Scientist: How does a nanobody grip a largely helical site where hydrocarbon side chains lie among acidic and basic ones? Burying the first is favorable, but burying a charge without a partner is costly. The target is a CdiI immunity protein domain-containing protein from Acidobacteriota.

Target sequence: MTDQQIADYLRSNGYPEHLVRAGRAGLIDHWRRFVEQVERGYKFGLEDYRNDLDLRGILAMLEIDDAVQDLDRRFEALLTNRTTRVWETSAGDPFWDFGYPENAGLQLLEDIRNEGLIS

Starting nanobody: EVQLVESGGGLVQAGGSLRLSCAASGFTLSGYYTTWYRQAPGKEREWVAAIDKTDDIYYADSVKGRFTISRDNSKNTVYLQMNSLKPEDTAVYYCNVFRFRYGEAAKNYWGQGTQVTVSS

Backbone model:
Amino acid sequence: MTDQQIADYLRSNGYPEHLVRAGRAGLIDHWRRFVEQVERGYKFGLEDYRNDLDLRGILAMLEIDDAVQDLDRRFEALLTNRTTRVWETSAGDPFWDFGYPENAGLQLLEDIRNEGLIS
Amino acid sequence: EVQLVESGGGLVQAGGSLRLSCAASGFTLSGYYTTWYRQAPGKEREWVAAIDKTDDIYYADSVKGRFTISRDNSKNTVYLQMNSLKPEDTAVYYCNVFRFRYGEAAKNYWGQGTQVTVSS
């Protein structure tokens, strides 16, 4: 997708103007920051985690996958319990819909248990 | 119920300071990207400052160096410290929170706004 097409998508879907202006680079930067947070210890709950995965689904829809391959490798390496689907961002069962960070904080783990996703 | 409530507005002399608050109830603010907007009468709403959930901070050029955004997660509140205020900063200030959503519009909440008036 072109930079203009990405900006148009963000604007028409109600994203704030500073993100619309940052466009492709801004979306990639948000994914990078998520991956770095996971590497340091993800401190939010399951709803927050699912919303972060929604960003990755948006990157796939906007055809930005090649630009984040290295980030994806770093993130995937941190996942555990990968037979368990935790979210559904798109068809095709992308890797990020399964498992959760091995170093997740207590809030995420408690939420996952409360939904019966692990024992 | 989900609410955002802005407060801290008022009348202040040019060169003065105000601190705005955006308090959330019914949801946890720390998981959202928070943005301050402002709108003067007869003008379009303009972006002012943003803080994301990882504490990365962004400012519009017109306020950079004068305004500071911050978040206190224990109070579920985002602040906007406004220093060196100018008459052109006069506006209703709104906070907005959003999250990325795949397959639909961004999840957005807006506050009611708080009036800031800067007299010369």
């Amino acid at each position: 997708m072109t930079d203009q097409q990405i900006a148009d998508y963000l604007r028409s879907n109600g994203y704030p103007e500073h993100l619309v202006r940052a466009g492709r680079a801004g979306l990639i930067d948000h994914w990078r920051r998520f991956v770095e947070q996971v590497e340091r210890g993800y401190k939010f709950g399951l709803e927050d985690y699912r919303n972060d995965l929604d960003l990755r689904g948006i990157l796939a829809m906007l055809e930005i996958d090649d630009a984040v391959q290295d980030l994806d490798r770093r993130f995937e390496a941190l996942l555990t319990n990968r037979t368990t689907r935790v979210w559904e961002t798109s068809a095709g069962d992308p890797f990020w819909d399964f498992g959760y960070p091995e170093n997740a904080g207590l809030q995420l783990l408690e939420d996952i248990r409360n939904e019966g996703l692990i024992s | 119920e989900v609410q955002l409530v802005e407060s801290g507005g008022g009348l202040v002399q040019a060169g003065g300071s105000l601190r705005l608050s955006c308090a959330a109830s019914g949801f946890t603010l720390s998981g959202y990207y928070t943005t301050w907007y402002r709108q003067a009468p007869g003008k379009e709403r303009e972006w002012v400052a943003a803080i994301d959930k990882t504490d990365d901070i962004y400012y519009a050029d017109s306020v950079k160096g004068r305004f500071t955004i911050s978040r206190d997660n224990s109070k579920n509140t985002v602040y906007l410290q406004m220093n060196s205020l100018k008459p052109e900063d006069t506006a209703v200030y709104y906070c907005n929170v959003f999250r990325f959503r795949y397959g639909e519009a961004a999840k957005n909440y807006w506050g009611q706004g708080t009036q800031v008036t800067v007299s010369s």

Colleague: Numbering runs sequentially along each chain, with no antibody scheme. Every structure and outcome here is a model's prediction, and none is a measurement. Each variant is compared with the baseline, the best design up to that point.

Scientist: Do F98L and F100S, in the binder's CDR3, strengthen binding?

Colleague: No, predicted binding gets far weaker. Binder Phe98 originally rests on target Tyr15, Pro16 and Leu19, while Phe100 lies among target Tyr15, Leu19, Leu27, His30, Leu55 and Ile58. The variant has no reliable modelled pose. Removing both rings plausibly leaves this hydrophobic patch unfilled, though their effects can't be separated.

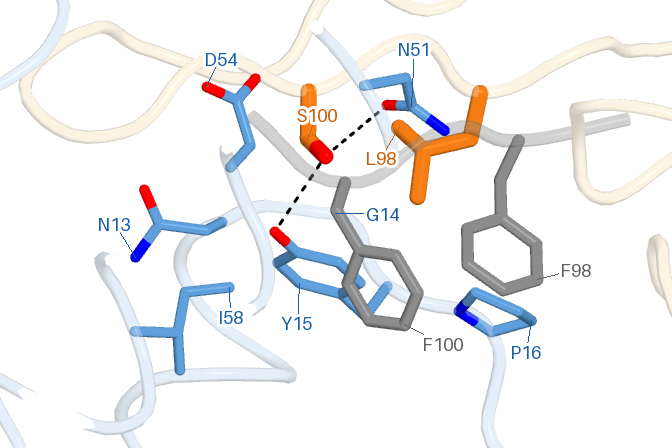
F98L and F100S near target Tyr15, Pro16 and Ile58, with old side chains gray, new ones orange and target residues blue. Each close-up shows one of several predicted models, with close polar atoms joined by dashes; the text goes by what most predictions agree on, which may be fewer bonds.

Scientist: How do Y58F in CDR2 and R99S, F100L and Y102F in CDR3 look for binding?

Colleague: Very poor; predicted binding deteriorates sharply. Binder Tyr58 only grazes the target, but Arg99 pairs with target Asp48, Phe100 fills the hydrophobic patch, and Tyr102 covers a surface including target Ile58 and Met61. The variant can't be placed with confidence, so no one mutation takes the blame.

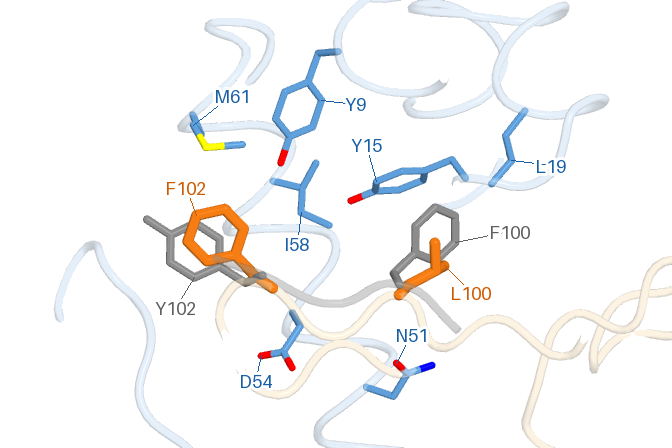
Y102F and F100L near target Tyr15, Leu19, Ile58 and Met61.

Scientist: Any binding penalty from D56P and Y58F in CDR2?

Colleague: None; the prediction is a bonus, and this becomes the baseline. Binder Asp56 gives up its salt bridge to target Arg33, which proline merely brushes, and Phe58 just grazes target His18. Elsewhere, binder Ile57 settles against target Arg33, Arg99 pairs with target Glu47, and Ala105 meets target Asn13. The gain may come from that resettling, since the new side chains touch so little.

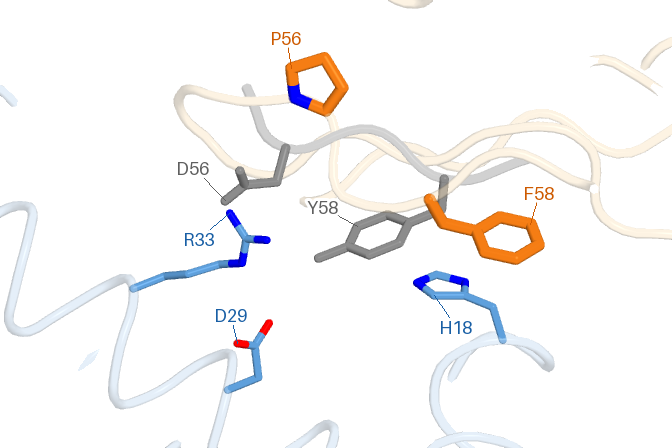
Y58F and D56P near target His18, Asp29 and Arg33.

Scientist: True or false: Y33R in CDR1, A50L in CDR2, and Y102E and A105G in CDR3 would cost some binding.

Colleague: True, much of the predicted binding is lost, and no dependable pose emerges. In the baseline, binder Tyr33 touches target His30, Ala50 target His18, Tyr102 target Ile58 and Met61, and Ala105 target Asn13. New charges at packing positions, or crowding at His18, could each contribute.

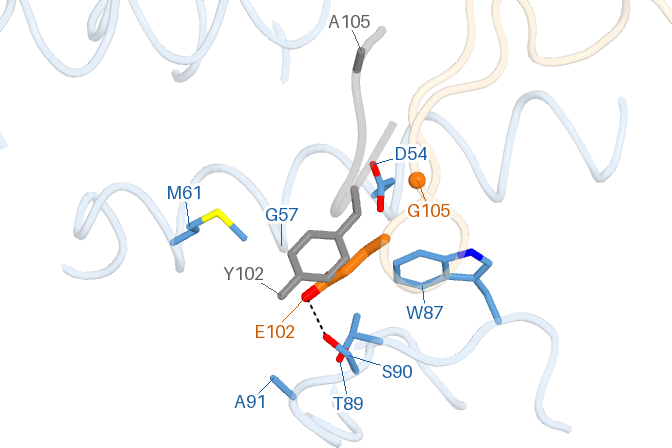
Y102E and A105G, with target Asp54, Met61, Thr89 and Ser90.

Scientist: Before I put T35V, D52E, F58Q and F100W on the order sheet, do they hurt binding?

Colleague: Yes, predicted binding suffers despite added contacts. In CDR1, binder Val35 adds target Pro16 to His18. In CDR2, Glu52 bonds to target His30 and Arg33, where aspartate made little contact, and Gln58 still only skims target His18. Trp100 keeps the hydrophobic patch and reaches target Asn51 and Asp54. Binder Ile57 does leave target Arg33, but the contacts don't clearly explain the decline.

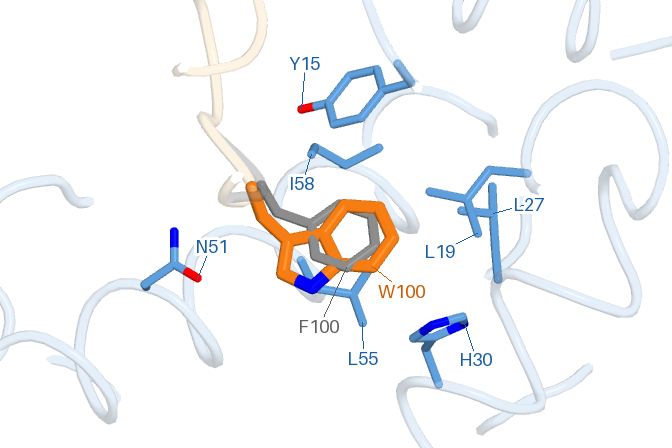
F100W among target Tyr15, Leu19, His30, Leu55 and Ile58.

Scientist: Do G31N in CDR1, I57D in CDR2, and Y102H and A105F in CDR3 strengthen binding?

Colleague: No, modelled binding gets weaker. Binder Asn31 gains a hydrogen bond to target Glu47, Asp57 swaps packing on target Arg33 for a salt bridge, and Phe105 stays on target Asn13. His102 gains a backbone hydrogen bond to target Asp54 but loses target Thr89 and Ser90. The new polar bonds may not repay the cost of shedding water.

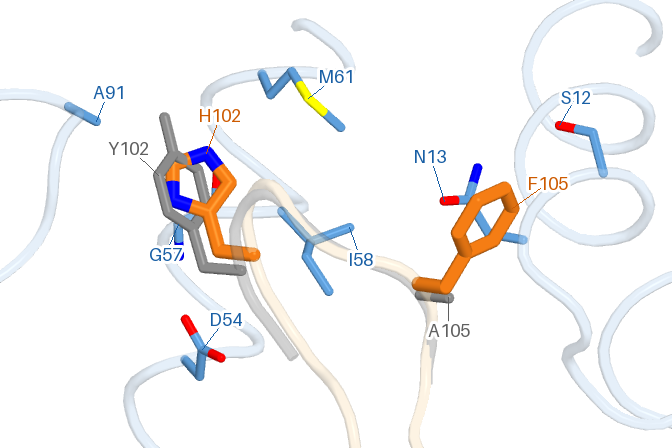
Y102H and A105F near target Asn13, Asp54, Ile58 and Met61.

Scientist: How does K53V, in CDR2, look?

Colleague: Poor; computed binding deteriorates. Binder Lys53 lies against target Phe44 and forms a salt bridge with target Asp52. Valine keeps only the Phe44 contact, while binder Tyr102 trades target Ser90 for a backbone bond to target Asp54. Lysine probably suits this spot because its hydrocarbon stem meets the ring while its charged tip reaches the acid.

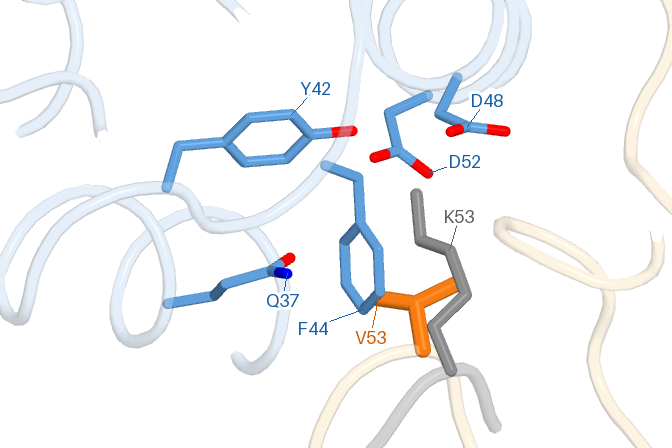
K53V beside target Phe44, Asp48 and Asp52.

Scientist: Any penalty from R99K and Y102P in CDR3?

Colleague: None predicted, and no bonus either, so the baseline stands. Binder Lys99 stays on target Asn51 but lacks arginine's salt bridge to target Glu47. Pro102 keeps target Gly57 and Ile58 and adds Asp54, while losing Met61, Thr89 and Ser90. Binder Tyr33 gains a hydrogen bond to target Asp52, which may compensate. In this combination, the ring at 102 appears dispensable.

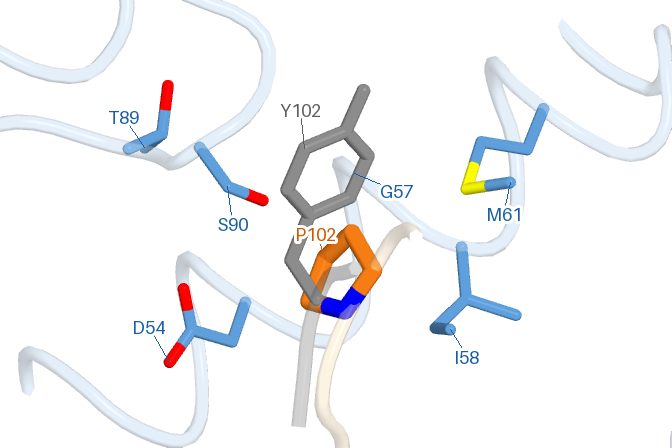
Y102P near target Asp54, Gly57, Ile58 and Met61.

Scientist: True or false: S30K in CDR1, T54Y and P56A in CDR2, and R99Y in CDR3 would cost some binding.

Colleague: False; the design gains predicted binding, and these mutations join the baseline. Binder Thr54 rests on target Phe44, whereas Tyr54 spreads across target His30, Arg33, Phe34, Gln37 and Phe44 and hydrogen-bonds to target Asp52. Binder Lys30 reaches target Phe44, and Ala56 closes on target Arg33. Tyr99 replaces the salt bridge with packing on target Glu47 and hydrogen bonds to target Asp48, retaining Asn51. Tyrosine's broad ring and polar tip plausibly suit this mixed surface, but no mutation's share is isolated.

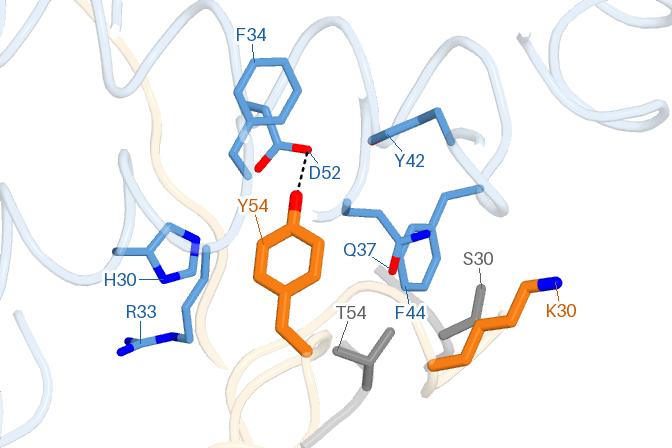
T54Y and S30K near target His30, Arg33, Phe34, Phe44 and Asp52.

Scientist: Before I order N108P, in CDR3, does it hurt binding?

Colleague: Yes, predicted binding suffers badly. Binder Asn108 hydrogen-bonds to the backbone of target Gly14; proline has no donor and hardly touches it. Binder Tyr99 also loses its packing on target Glu47 and its bond to the Asp48 side chain, and Phe100 slips off target Asn51. Proline's rigid backbone may distort the whole loop.

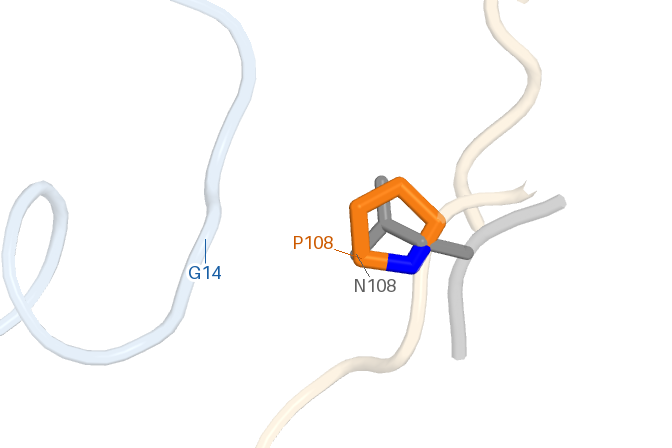
N108P beside target Gly14.

Scientist: Does Y33I, in CDR1, strengthen binding?

Colleague: Yes, it strengthens predicted binding and is carried forward. Binder Tyr33 contacts target His18, Leu19 and His30. Isoleucine keeps His30 and exchanges the others for Pro16, while the binder's framework Trp47 gains target Arg21. A compact hydrophobic side chain may let the surfaces seat more closely.

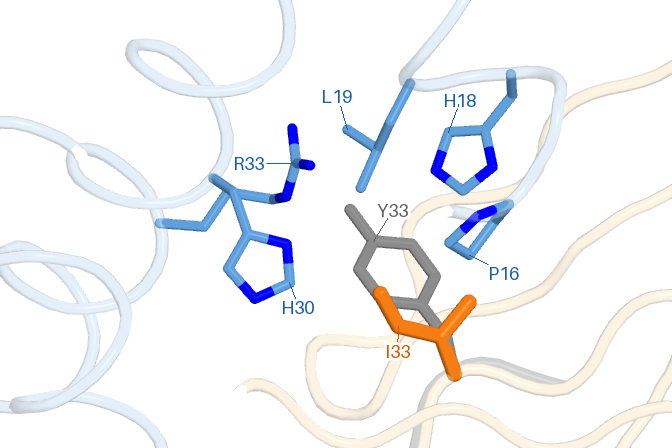
Y33I among target Pro16, His18, Leu19 and His30.

Scientist: How does F100L look on its own?

Colleague: Poor; modelled binding deteriorates. Binder Leu100 keeps target Tyr15, Leu55, Ile58 and a backbone bond to Asn51, and adds Asp54, but no longer reaches Leu19 or His30. Binder Lys53 also loses its bond to the backbone of target Asp48. Hydrophobicity alone seems insufficient without phenylalanine's reach and flat shape.

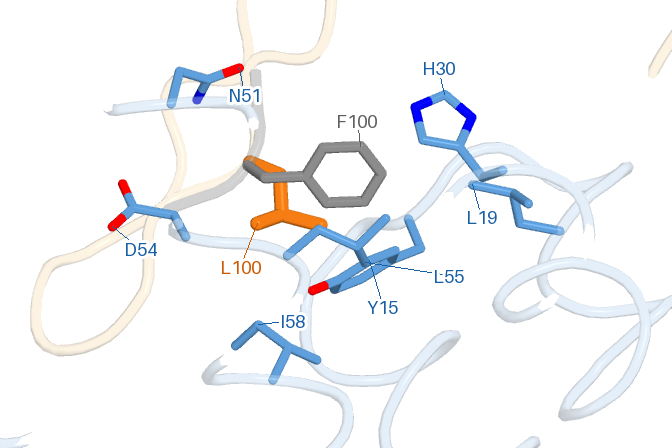
F100L among target Tyr15, Leu19, His30, Leu55 and Ile58.

Scientist: Any penalty from G31P in CDR1?

Colleague: Neither penalty nor bonus is predicted, so glycine stays. Binder Gly31 only brushes target Asp48 and Asn51, and proline makes no lasting contact. Binder Leu29 and Lys30 gain contacts around target Glu47, Asp48 and Asn51, while Tyr37, Trp47 and Tyr54 lose target Glu17, Arg21 and His30, respectively. These shifts apparently cancel.

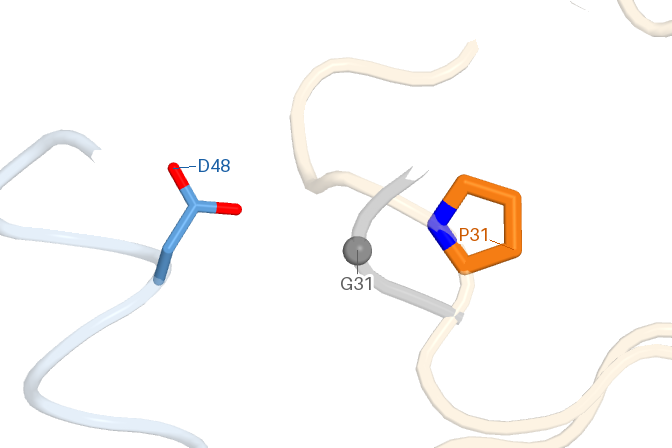
G31P near target Asp48.

Scientist: True or false: F58Y, restoring the original CDR2 residue, would cost some binding.

Colleague: False; predicted binding is retained without improving, so phenylalanine stays. Either binder ring sits against target His18, and tyrosine adds a hydrogen bond to target Arg33. That bond may be worth little more than the bonds to water it replaces.

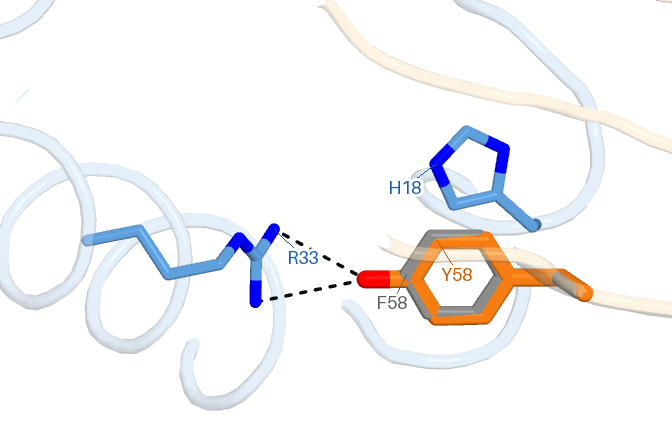
F58Y near target His18 and Arg33.

Scientist: Before R101K goes on the order sheet, does that CDR3 mutation hurt?

Colleague: No, it's essentially neutral in the prediction, and the baseline is unchanged. Binder Arg101 forms salt bridges with target Glu47 and Asp54, while lysine keeps only Asp54. A positive charge near these acids may be enough, with the Glu47 pairing adding little.

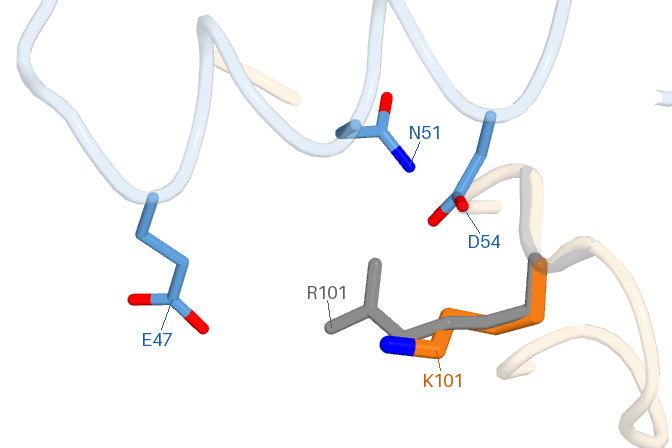
R101K near target Glu47, Asn51 and Asp54.

Scientist: Does F100R strengthen binding?

Colleague: No, predicted binding gets weaker. Binder Arg100 pairs with target Asp54 and still touches Ile58, but abandons the rest of phenylalanine's pocket. Binder Tyr102 gains target Arg50 and Asn51, yet Ile33 and Asp52 lose contacts with target His30, and Lys30 leaves target Phe44. A salt bridge at the rim seems a poor exchange for a filled hydrophobic pocket.

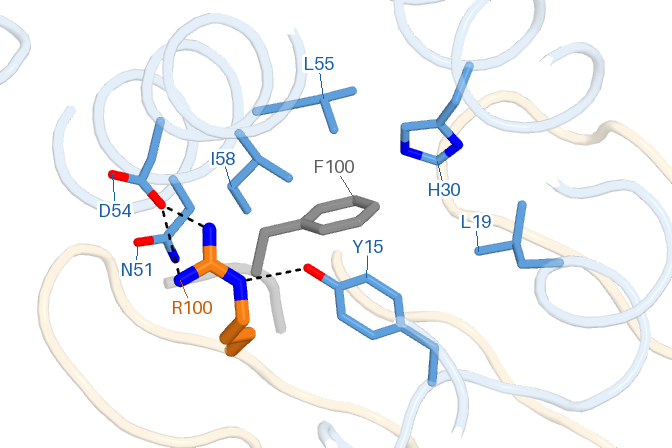
F100R near target Tyr15, Leu19, Asp54 and Ile58.

Scientist: How does T35V look by itself?

Colleague: Unremarkable, with computed binding unchanged, so threonine stays. Valine, similar in shape but nonpolar, presses on target Pro16, which binder Thr35 only skims. However, binder Ile33 loses that same proline and Trp47 loses target Arg21, so the packing seems merely redistributed.

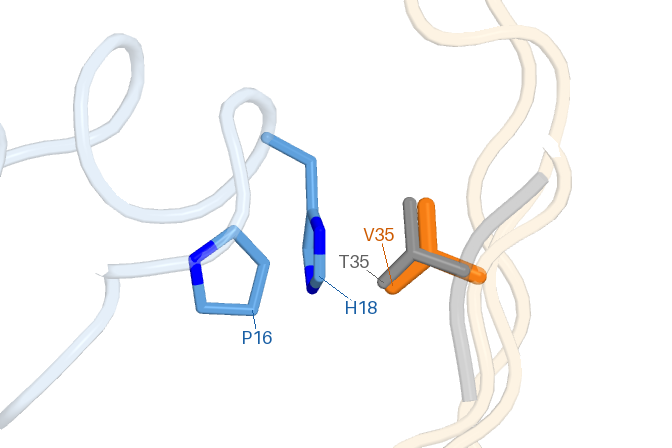
T35V beside target Pro16 and His18.

Scientist: Any penalty from D52I in CDR2?

Colleague: Yes, a predicted penalty. In this baseline, binder Asp52 hydrogen-bonds to target His30 and forms a salt bridge with target Arg33. Isoleucine still touches His30 but can make neither bond, and binder Tyr102 loses target Thr89. The carboxylate probably matters, although the earlier variant containing D52E shows that making those bonds doesn't guarantee a gain.

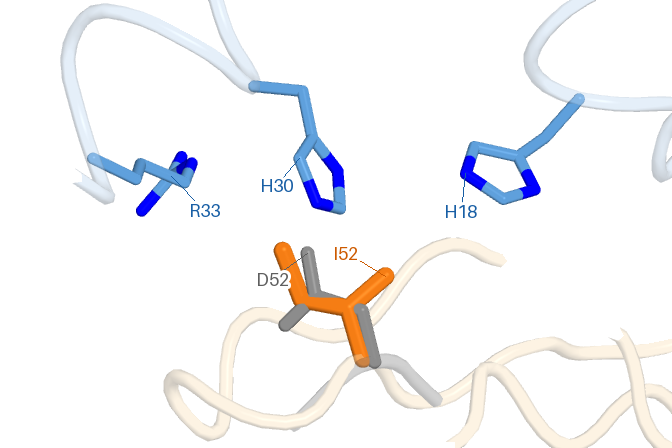
D52I near target His18, His30 and Arg33.

Scientist: Which design comes out best overall?

Colleague: The baseline reached with Y33I. Relative to the start it carries S30K, Y33I, T54Y, D56A, Y58F and R99Y, with far better predicted binding and a confidently modelled interface.

Its sequence: EVQLVESGGGLVQAGGSLRLSCAASGFTLKGYITTWYRQAPGKEREWVAAIDKYDAIFYADSVKGRFTISRDNSKNTVYLQMNSLKPEDTAVYYCNVFYFRYGEAAKNYWGQGTQVTVSS

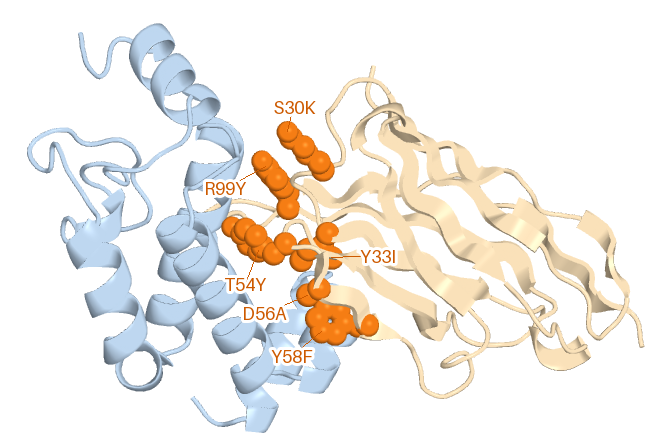
The final complex, with the target pale blue, the binder pale orange and side chains that differ from the start as orange spheres.

Scientist: So what does this target want from a binder?

Colleague: The predictions favor phenylalanine at binder position 100, in the pocket lined by target Tyr15, Leu19, His30, Leu55 and Ile58. Leucine and arginine each do worse there, as do the combinations containing serine or tryptophan. They also favor binder Asp52 facing target His30 and Arg33, Lys53 facing target Phe44 and Asp52, a compact Ile33 against target Pro16 and His30, and Asn108 bonded to the backbone of target Gly14.

Binder Tyr54 and Tyr99 combine broad packing with hydrogen bonds to the target's acids, though their benefit is predicted only as part of a group. Binder positions 31, 35, 58 and 101 tolerate the single substitutions tried. The predictions argue against proline at 108, against replacing the charges at 52 and 53 with hydrocarbon, and against giving up pocket packing for a salt bridge.